Biochemist: The target is a GntR family transcriptional regulator from Clostridia.

Target sequence: MLVIDKFSRKPIYEQIIEGIEREILTGILAEREQLPSIRELSVKLGINPNTIAKAFLELDRAGVIISSQGRGCFVAADAIERIQERFIPKIAEIRTLAAELASAGIDEKTVQAAVHAAYEENFRKDENL

Starting binder: MSPEEYAVDLLLFYLAGNGEPIKADREEALRFVRKQAKGYDLEDEEEFDRALNVVFEEYEASQ

Predicted structure:
């Protein structure tokens, strides 16, 4: 479900990109599935069509969606992989934070429990969509 | 990429994203964007958005 916060400091087109990517990662939008038209999204969300076009163009340049002239836009066949690649650098960030905690004498099991809890909470959020 | 060429990309993608065939080639689209965006400072983000809205509306009206 796309939810747009017009009062956020995050630009609306970025919120659209992230929302579509989340729907792809959670399976709400399947790979190869056709997206709603830009006009349909504009009406549904109350967002200027050019903002949606900017989001779609950026998703296309990232290889997450493709356009088919005369047919609309579709989720790329490898969209999940394309999106996940952008997140891989965060593993290095986790490693850095874990090293800091280890230096402070924080037990590894405490860190593992925090990671597990984060995954559990994210799973429950997806179920309550 | 110039602001005008970026606007062409957005126009053409807007049409593709709505499932519409694109009848004009890129040169025709660029000339159209230049014509409709005349008078706007396309380096200014707010003026670019206003110009783009005019481009979208006028292109659809001309079809």
């Amino acid at each position: 479900m796309l939810v747009i916060d017009k009062f956020s400091r995050k630009p609306i087109y970025e919120q659209i990109i992230e929302g579509i990517e989340r729907e792809i990662l959670t399976g709400i939008l399947a790979e190869r599935e056709q997206l709603p038209s830009i006009r349909e999204l504009s009406v549904k969300l109350g967002i200027n069509p050019n903002t949606i076009a900017k989001a779609f163009l950026e998703l296309d340049r990232a290889g997450v969606i493709i356009s088919s002239q005369g047919r609309g836009c579709f989720v790329a066949a490898d969209a999940i992989e394309r999106i996940q690649e952008r997140f891989i650098p965060k593993i290095a960030e986790i490693r850095t934070l874990a090293a800091e905690l280890a230096s402070a004498g924080i037990d590894e099991k405490t860190v593992q429990a925090a990671v597990h809890a984060a995954y559990e909470e994210n799973f429950r959020k997806d179920e309550n969509l | 990429m110039s602001p005008e060429e970026y606007a062409v990309d957005l126009l053409l993608f807007y049409l593709a994203g709505n499932g519409e065939p694109i009848k004009a080639d890129r040169e025709e689209a660029l000339r159209f964007v230049r014509k409709q965006a005349k008078g706007y400072d396309l380096e200014d983000e707010e003026e670019f958005d206003r110009a783009l809205n005019v481009v979208f509306e006028e292109y659809e009206a001309s079809q």

Structural biologist: Every structure and outcome here is computed rather than measured.

Biochemist: The first trial edits the binder with F13→M, P21→E and E27→K. What do the old residues touch?

Structural biologist: F13, in helix 1, rests on the target's F56, L57, D60, S67 and C73. P21 grazes Q69 and G70, while E27 has no stable contact. The result is a large predicted loss. No reliable pose emerges, so contacts cannot explain it, and the starting binder remains the working design.

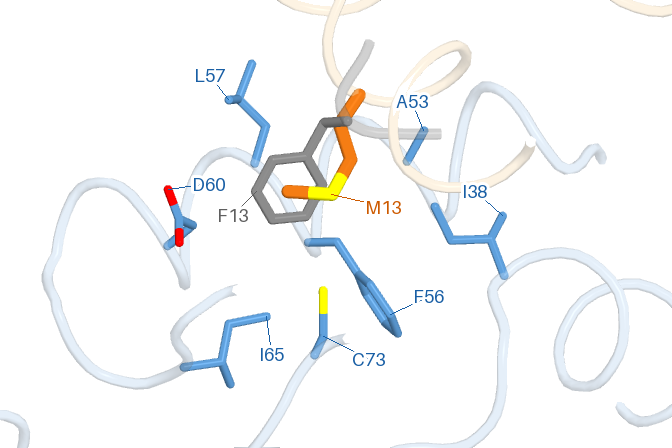
F13→M near target F56, L57 and D60, with the old side chain gray, the new orange and the target blue. Here and below, any dashes link polar atoms that lie close in one sampled model; the text follows the consensus of the predictions, so the two can differ.

Biochemist: What about M1→E and L12→F?

Structural biologist: M1 brushes the target's R61; L12 makes no lasting contact. The pair is predicted to improve binding and joins the working design. E1 forms a salt bridge with R61, while F12 stays off the target. Binder D9 also gains contact with L57, and G17 a backbone hydrogen bond with I38. Charge pairing plausibly helps, though neither edit is isolated.

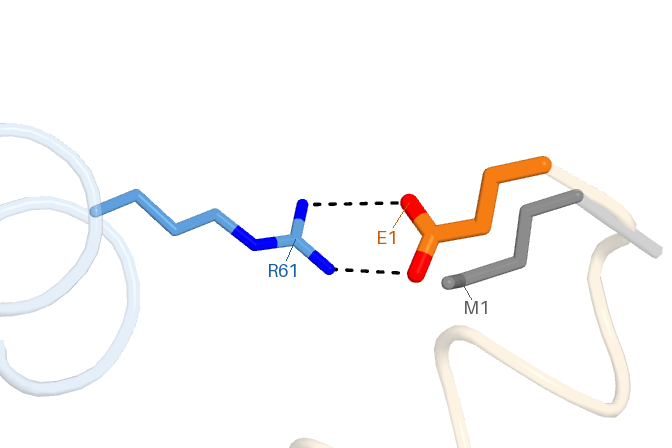
M1→E beside target R61.

Biochemist: And N18→H, F56→I and E60→Q?

Structural biologist: N18, in helix 1, hydrogen-bonds to the target's backbone at I38 and R39. In helix 3, binder F56 lies against N50 and A53, and E60 pairs with R39. Predicted affinity decreases sharply. H18 touches R39 without those hydrogen bonds, I56 and Q60 disengage, and neighboring backbone bonds vanish. Histidine probably cannot reproduce the amide's geometry.

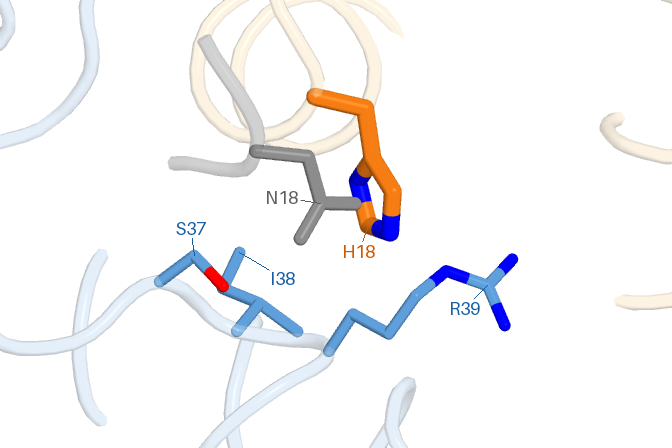
N18→H beside target I38 and R39.

Biochemist: Suppose F13→M and P21→E come with E20→Y.

Structural biologist: F13 covers the target's patch around F56 and L57. In the binder's loop, E20 pairs with R39 and P21 skims Q69. This brings a large predicted gain, and all three edits carry forward. M13 keeps F56, L57 and D60, Y20 bonds backbone to backbone with G70, and E21 rests against G70. The loop may fit better. The contrast with the first trial could reflect Y20, retaining E27, or the intervening edits.

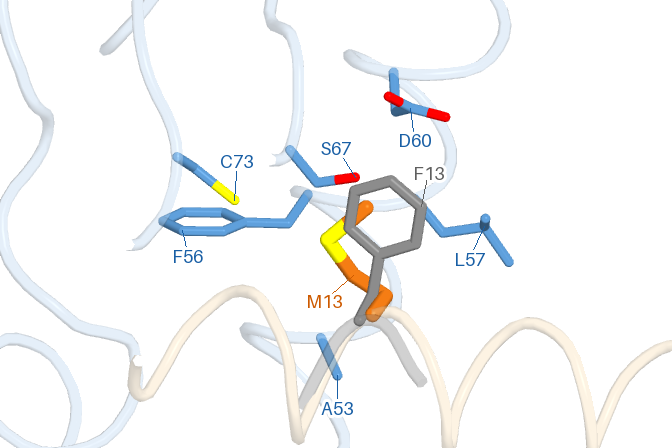
F13→M against target F56, L57 and D60.

Biochemist: How do E1→P, G17→A and D49→E fare?

Structural biologist: E1 pairs with the target's R61, G17 bonds to I38, and D49, in helix 3, pairs with K54. Predicted binding is essentially unchanged, so the working design stands. Both salt bridges go, while A17 nestles against target I38 and F56. Either those bridges matter little or the added methyl compensates.

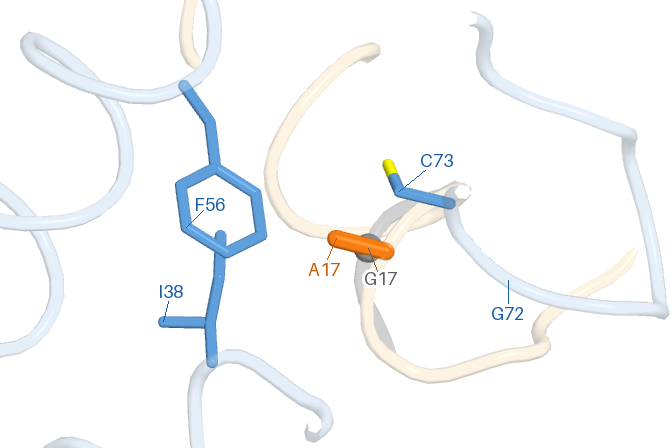
G17→A near target I38 and F56.

Biochemist: What happens with D9→E, L52→F and N53→D?

Structural biologist: D9 touches the target's L57 and pairs with R61; L52 leans on N50, and N53 hydrogen-bonds to it. The set is computed to be unfavorable. F52 and D53 still reach N50, but E9 loses the salt bridge and binder F56 loses its contacts. Reach may matter as much as charge at position 9.

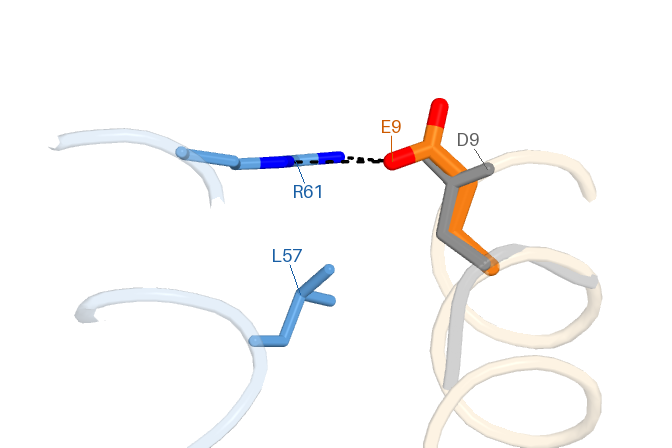
D9→E near target L57 and R61.

Biochemist: Take Y20→H, I22→K and D49→M.

Structural biologist: Y20, I22 and D49 use their backbones to bond to the target's G70, Q69 and N50, respectively. The prediction hardly moves. All those bonds survive, which probably explains the tolerance, although M49 gives up the salt bridge to K54.

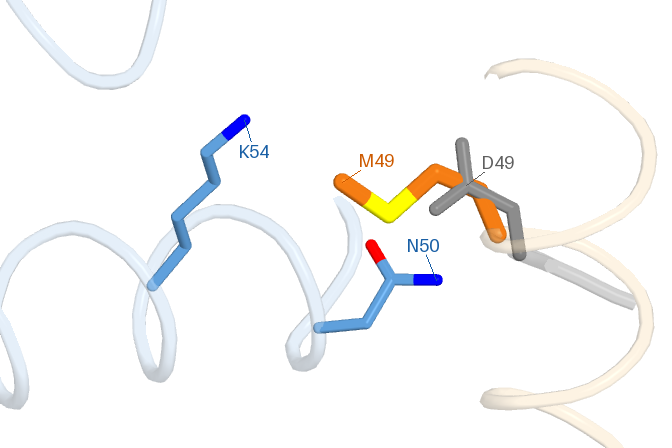
D49→M near target N50 and K54.

Biochemist: What about D9→W with G17→D?

Structural biologist: D9 pairs with the target's R61, and G17 meets the backbone of I38. These edits are predicted to impair binding severely. W9 touches L57 and R61 but cannot form a salt bridge. D17 contacts S37 and I38, while binder N18 and Y20 lose their hydrogen bonds. A carboxylate in this tight spot may displace its neighbors.

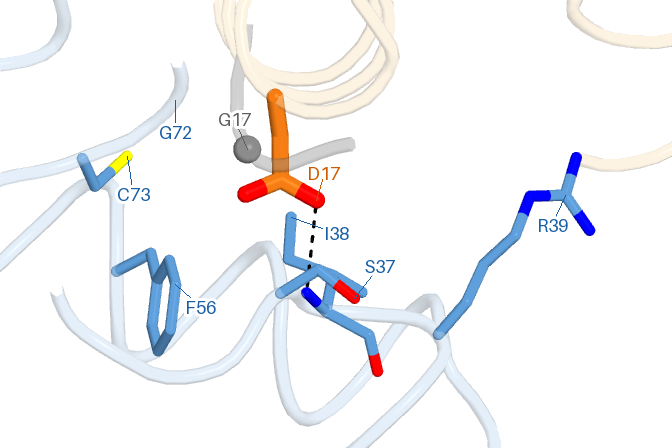
G17→D beside target S37 and I38.

Biochemist: And N53→R with F56→W in helix 3?

Structural biologist: Both old residues meet the target's N50, and binder F56 also touches A53. Predicted affinity decreases. R53 loses the hydrogen bond, and W56 trades A53 for P49. The larger side chains may fit poorly around N50.

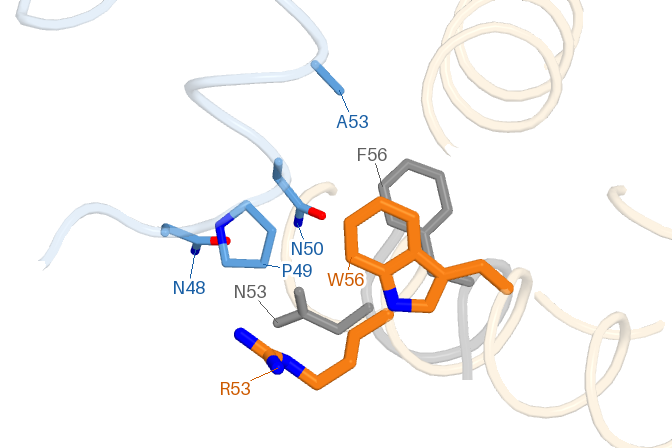
F56→W and N53→R near target P49, N50 and A53.

Biochemist: How about L10→W and G17→E?

Structural biologist: L10 sits against the target's A53, K54 and L57, and G17 against I38. The predicted loss is large, with no dependable pose to interpret. Crowding at either position is plausible but unproven.

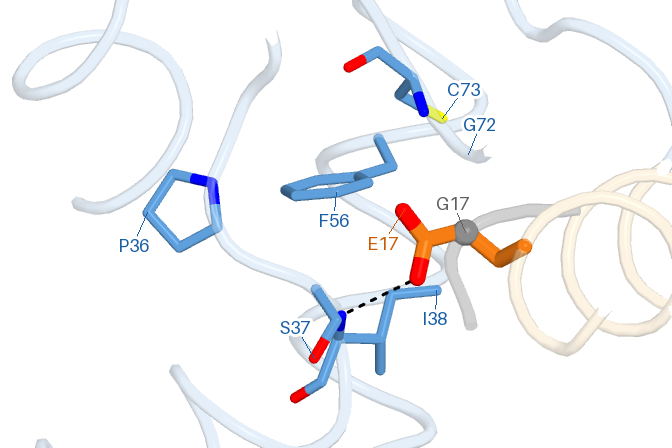
G17→E near target I38 and F56.

Biochemist: What of L10→M, N18→S and L52→F?

Structural biologist: L10 and L52 lie along the target's helix spanning N50 to L57, while N18 bonds to I38 and R39. The combination is computed to be unfavorable. M10 keeps its contacts and adds N50, and F52 stays on N50. S18 loses the hydrogen bonds, perhaps because serine is too short.

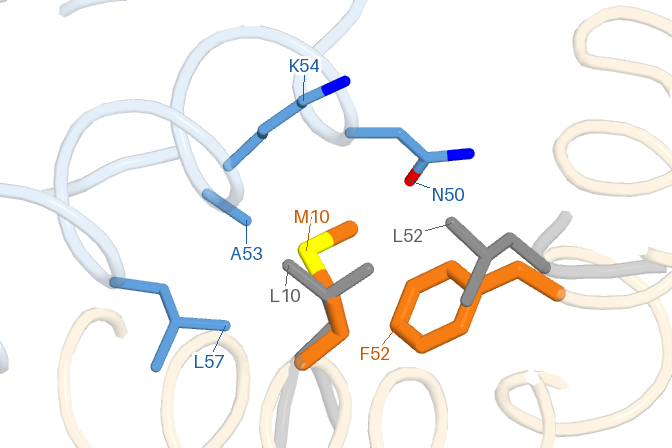
L10→M and L52→F near target N50, A53, K54 and L57.

Biochemist: And L10→F, L52→F and E60→K?

Structural biologist: The leucines lie on that same helix, and E60 now only grazes the target's R39. There is no clear predicted change. F10 adds N50, F52 keeps it, and K60 makes no stable contact. This suggests that F52 alone does not explain the earlier losses.

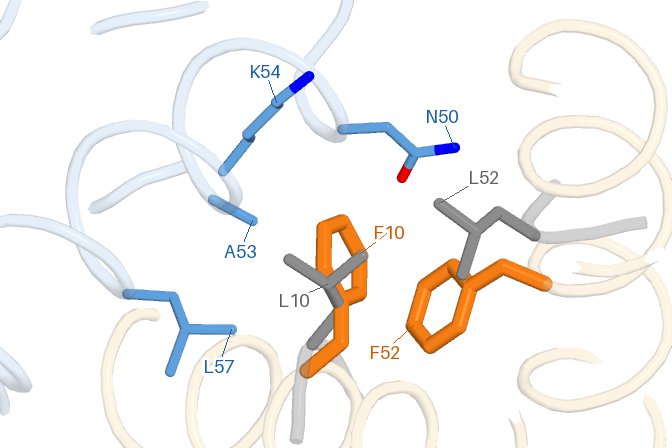
L10→F and L52→F near target N50, A53, K54 and L57.

Biochemist: What does Y20→F with D49→K do?

Structural biologist: Y20 bonds to the target's G70; D49 engages N50 and K54. Predicted affinity holds steady. F20 keeps the backbone bond and adds R39, while K49 barely reaches N50. Neither the hydroxyl nor the negative charge looks essential.

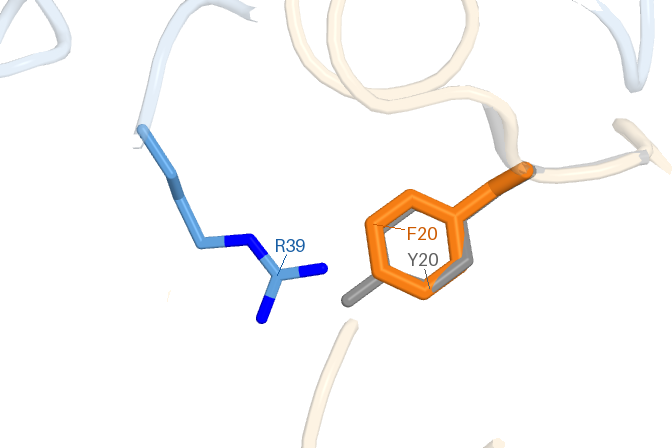
Y20→F beside target R39.

Biochemist: Consider M13→I, K23→P and V55→I.

Structural biologist: Only M13 has steady contacts, with the target's F56, L57 and D60. The edits are computed to be neutral. I13 keeps these and adds A53, while P23 and I55 stay clear. The patch apparently accepts branched hydrophobic side chains too.

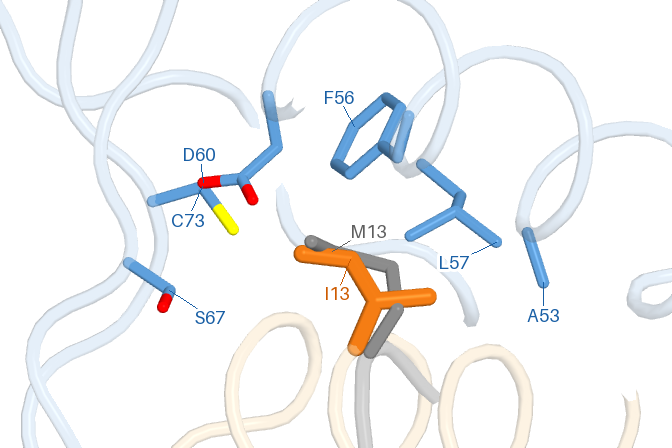
M13→I against target A53, F56, L57 and D60.

Biochemist: What about Y6→R, E21→R and D49→G?

Structural biologist: Y6 touches the target's L57, E21 touches G70, and D49 engages N50 and K54. Predicted binding stays about level. R6 disengages, R21 only skims the target, and G49 retains the backbone bond to N50. These side chains seem peripheral.

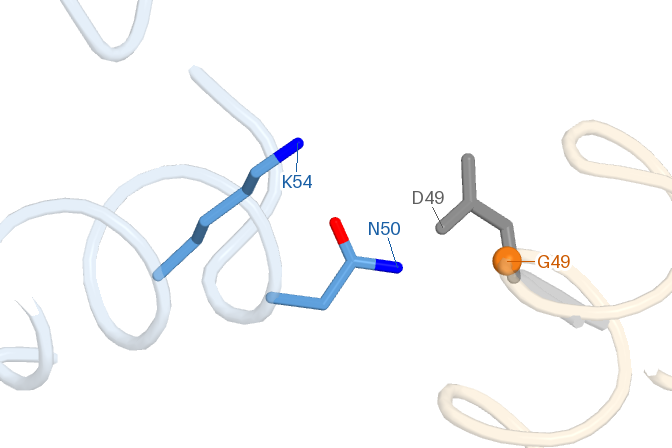
D49→G near target N50 and K54.

Biochemist: And trimming the loop with E21→A and I22→A?

Structural biologist: They rest on the target's G70 and Q69, respectively. No real gain or loss is predicted. Side-chain packing fades, but A22 keeps its backbone bond to Q69, probably the more important contact.

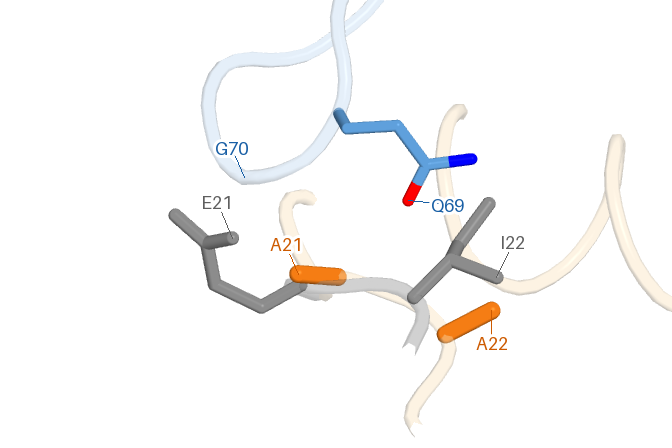
E21→A and I22→A beside target Q69 and G70.

Biochemist: How do Y14→R, I22→M and F56→L compare?

Structural biologist: Y14 contacts the target's I38 and P49, I22 holds Q69, and binder F56 meets N50 and A53. Predicted affinity is similar. M22 keeps the backbone bond and L56 disengages. R14 touches P49 and A53 and hydrogen-bonds to N50, possibly offsetting the lost packing.

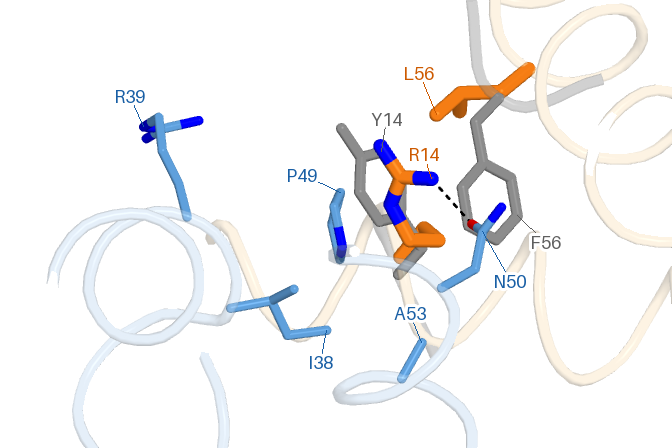
Y14→R and F56→L near target I38, P49, N50 and A53.

Biochemist: And G17→A with I22→S?

Structural biologist: Their backbones bond to the target's I38 and Q69, respectively. The computed outcome is again a tie. S22 keeps its bond, while A17 exchanges its own for packing on target I38 and F56. A methyl seems small enough to fit.

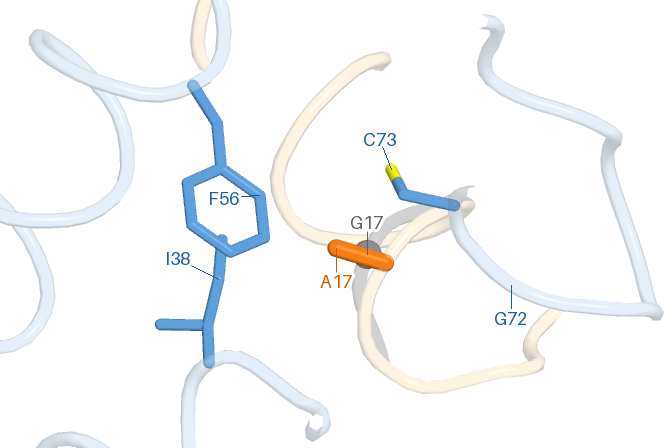
G17→A near target I38 and F56.

Biochemist: Which design is best overall?

Structural biologist: The working design from the fourth trial, carrying M1→E, L12→F, F13→M, E20→Y and P21→E. It has a confidently modelled interface and a large predicted gain over the start.

Final binder: ESPEEYAVDLLFMYLAGNGYEIKADREEALRFVRKQAKGYDLEDEEEFDRALNVVFEEYEASQ

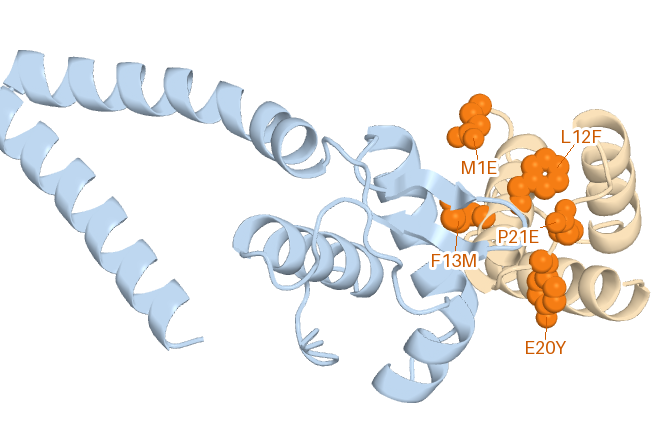
The final complex, with the target pale blue, the binder pale orange and the changed side chains as orange spheres.

Biochemist: So what does this target want from a binder?

Structural biologist: The predictions favor hydrophobic side chains at binder positions 10 and 13, covering the target's surface around A53, F56 and L57. They favor glycine or alanine at 17, N18 bonding to the target's backbone at I38 and R39, D9 facing R61, and N53 facing N50. The binder's loop at 20 to 22 grips Q69 and G70 largely through its backbone and tolerates varied side chains, as does position 49.

Since the edits come in groups, individual blame is uncertain. Still, the predictions argue against acidic residues at 17, tryptophan at 9, 10 or 56, and replacing D9, N18 or N53.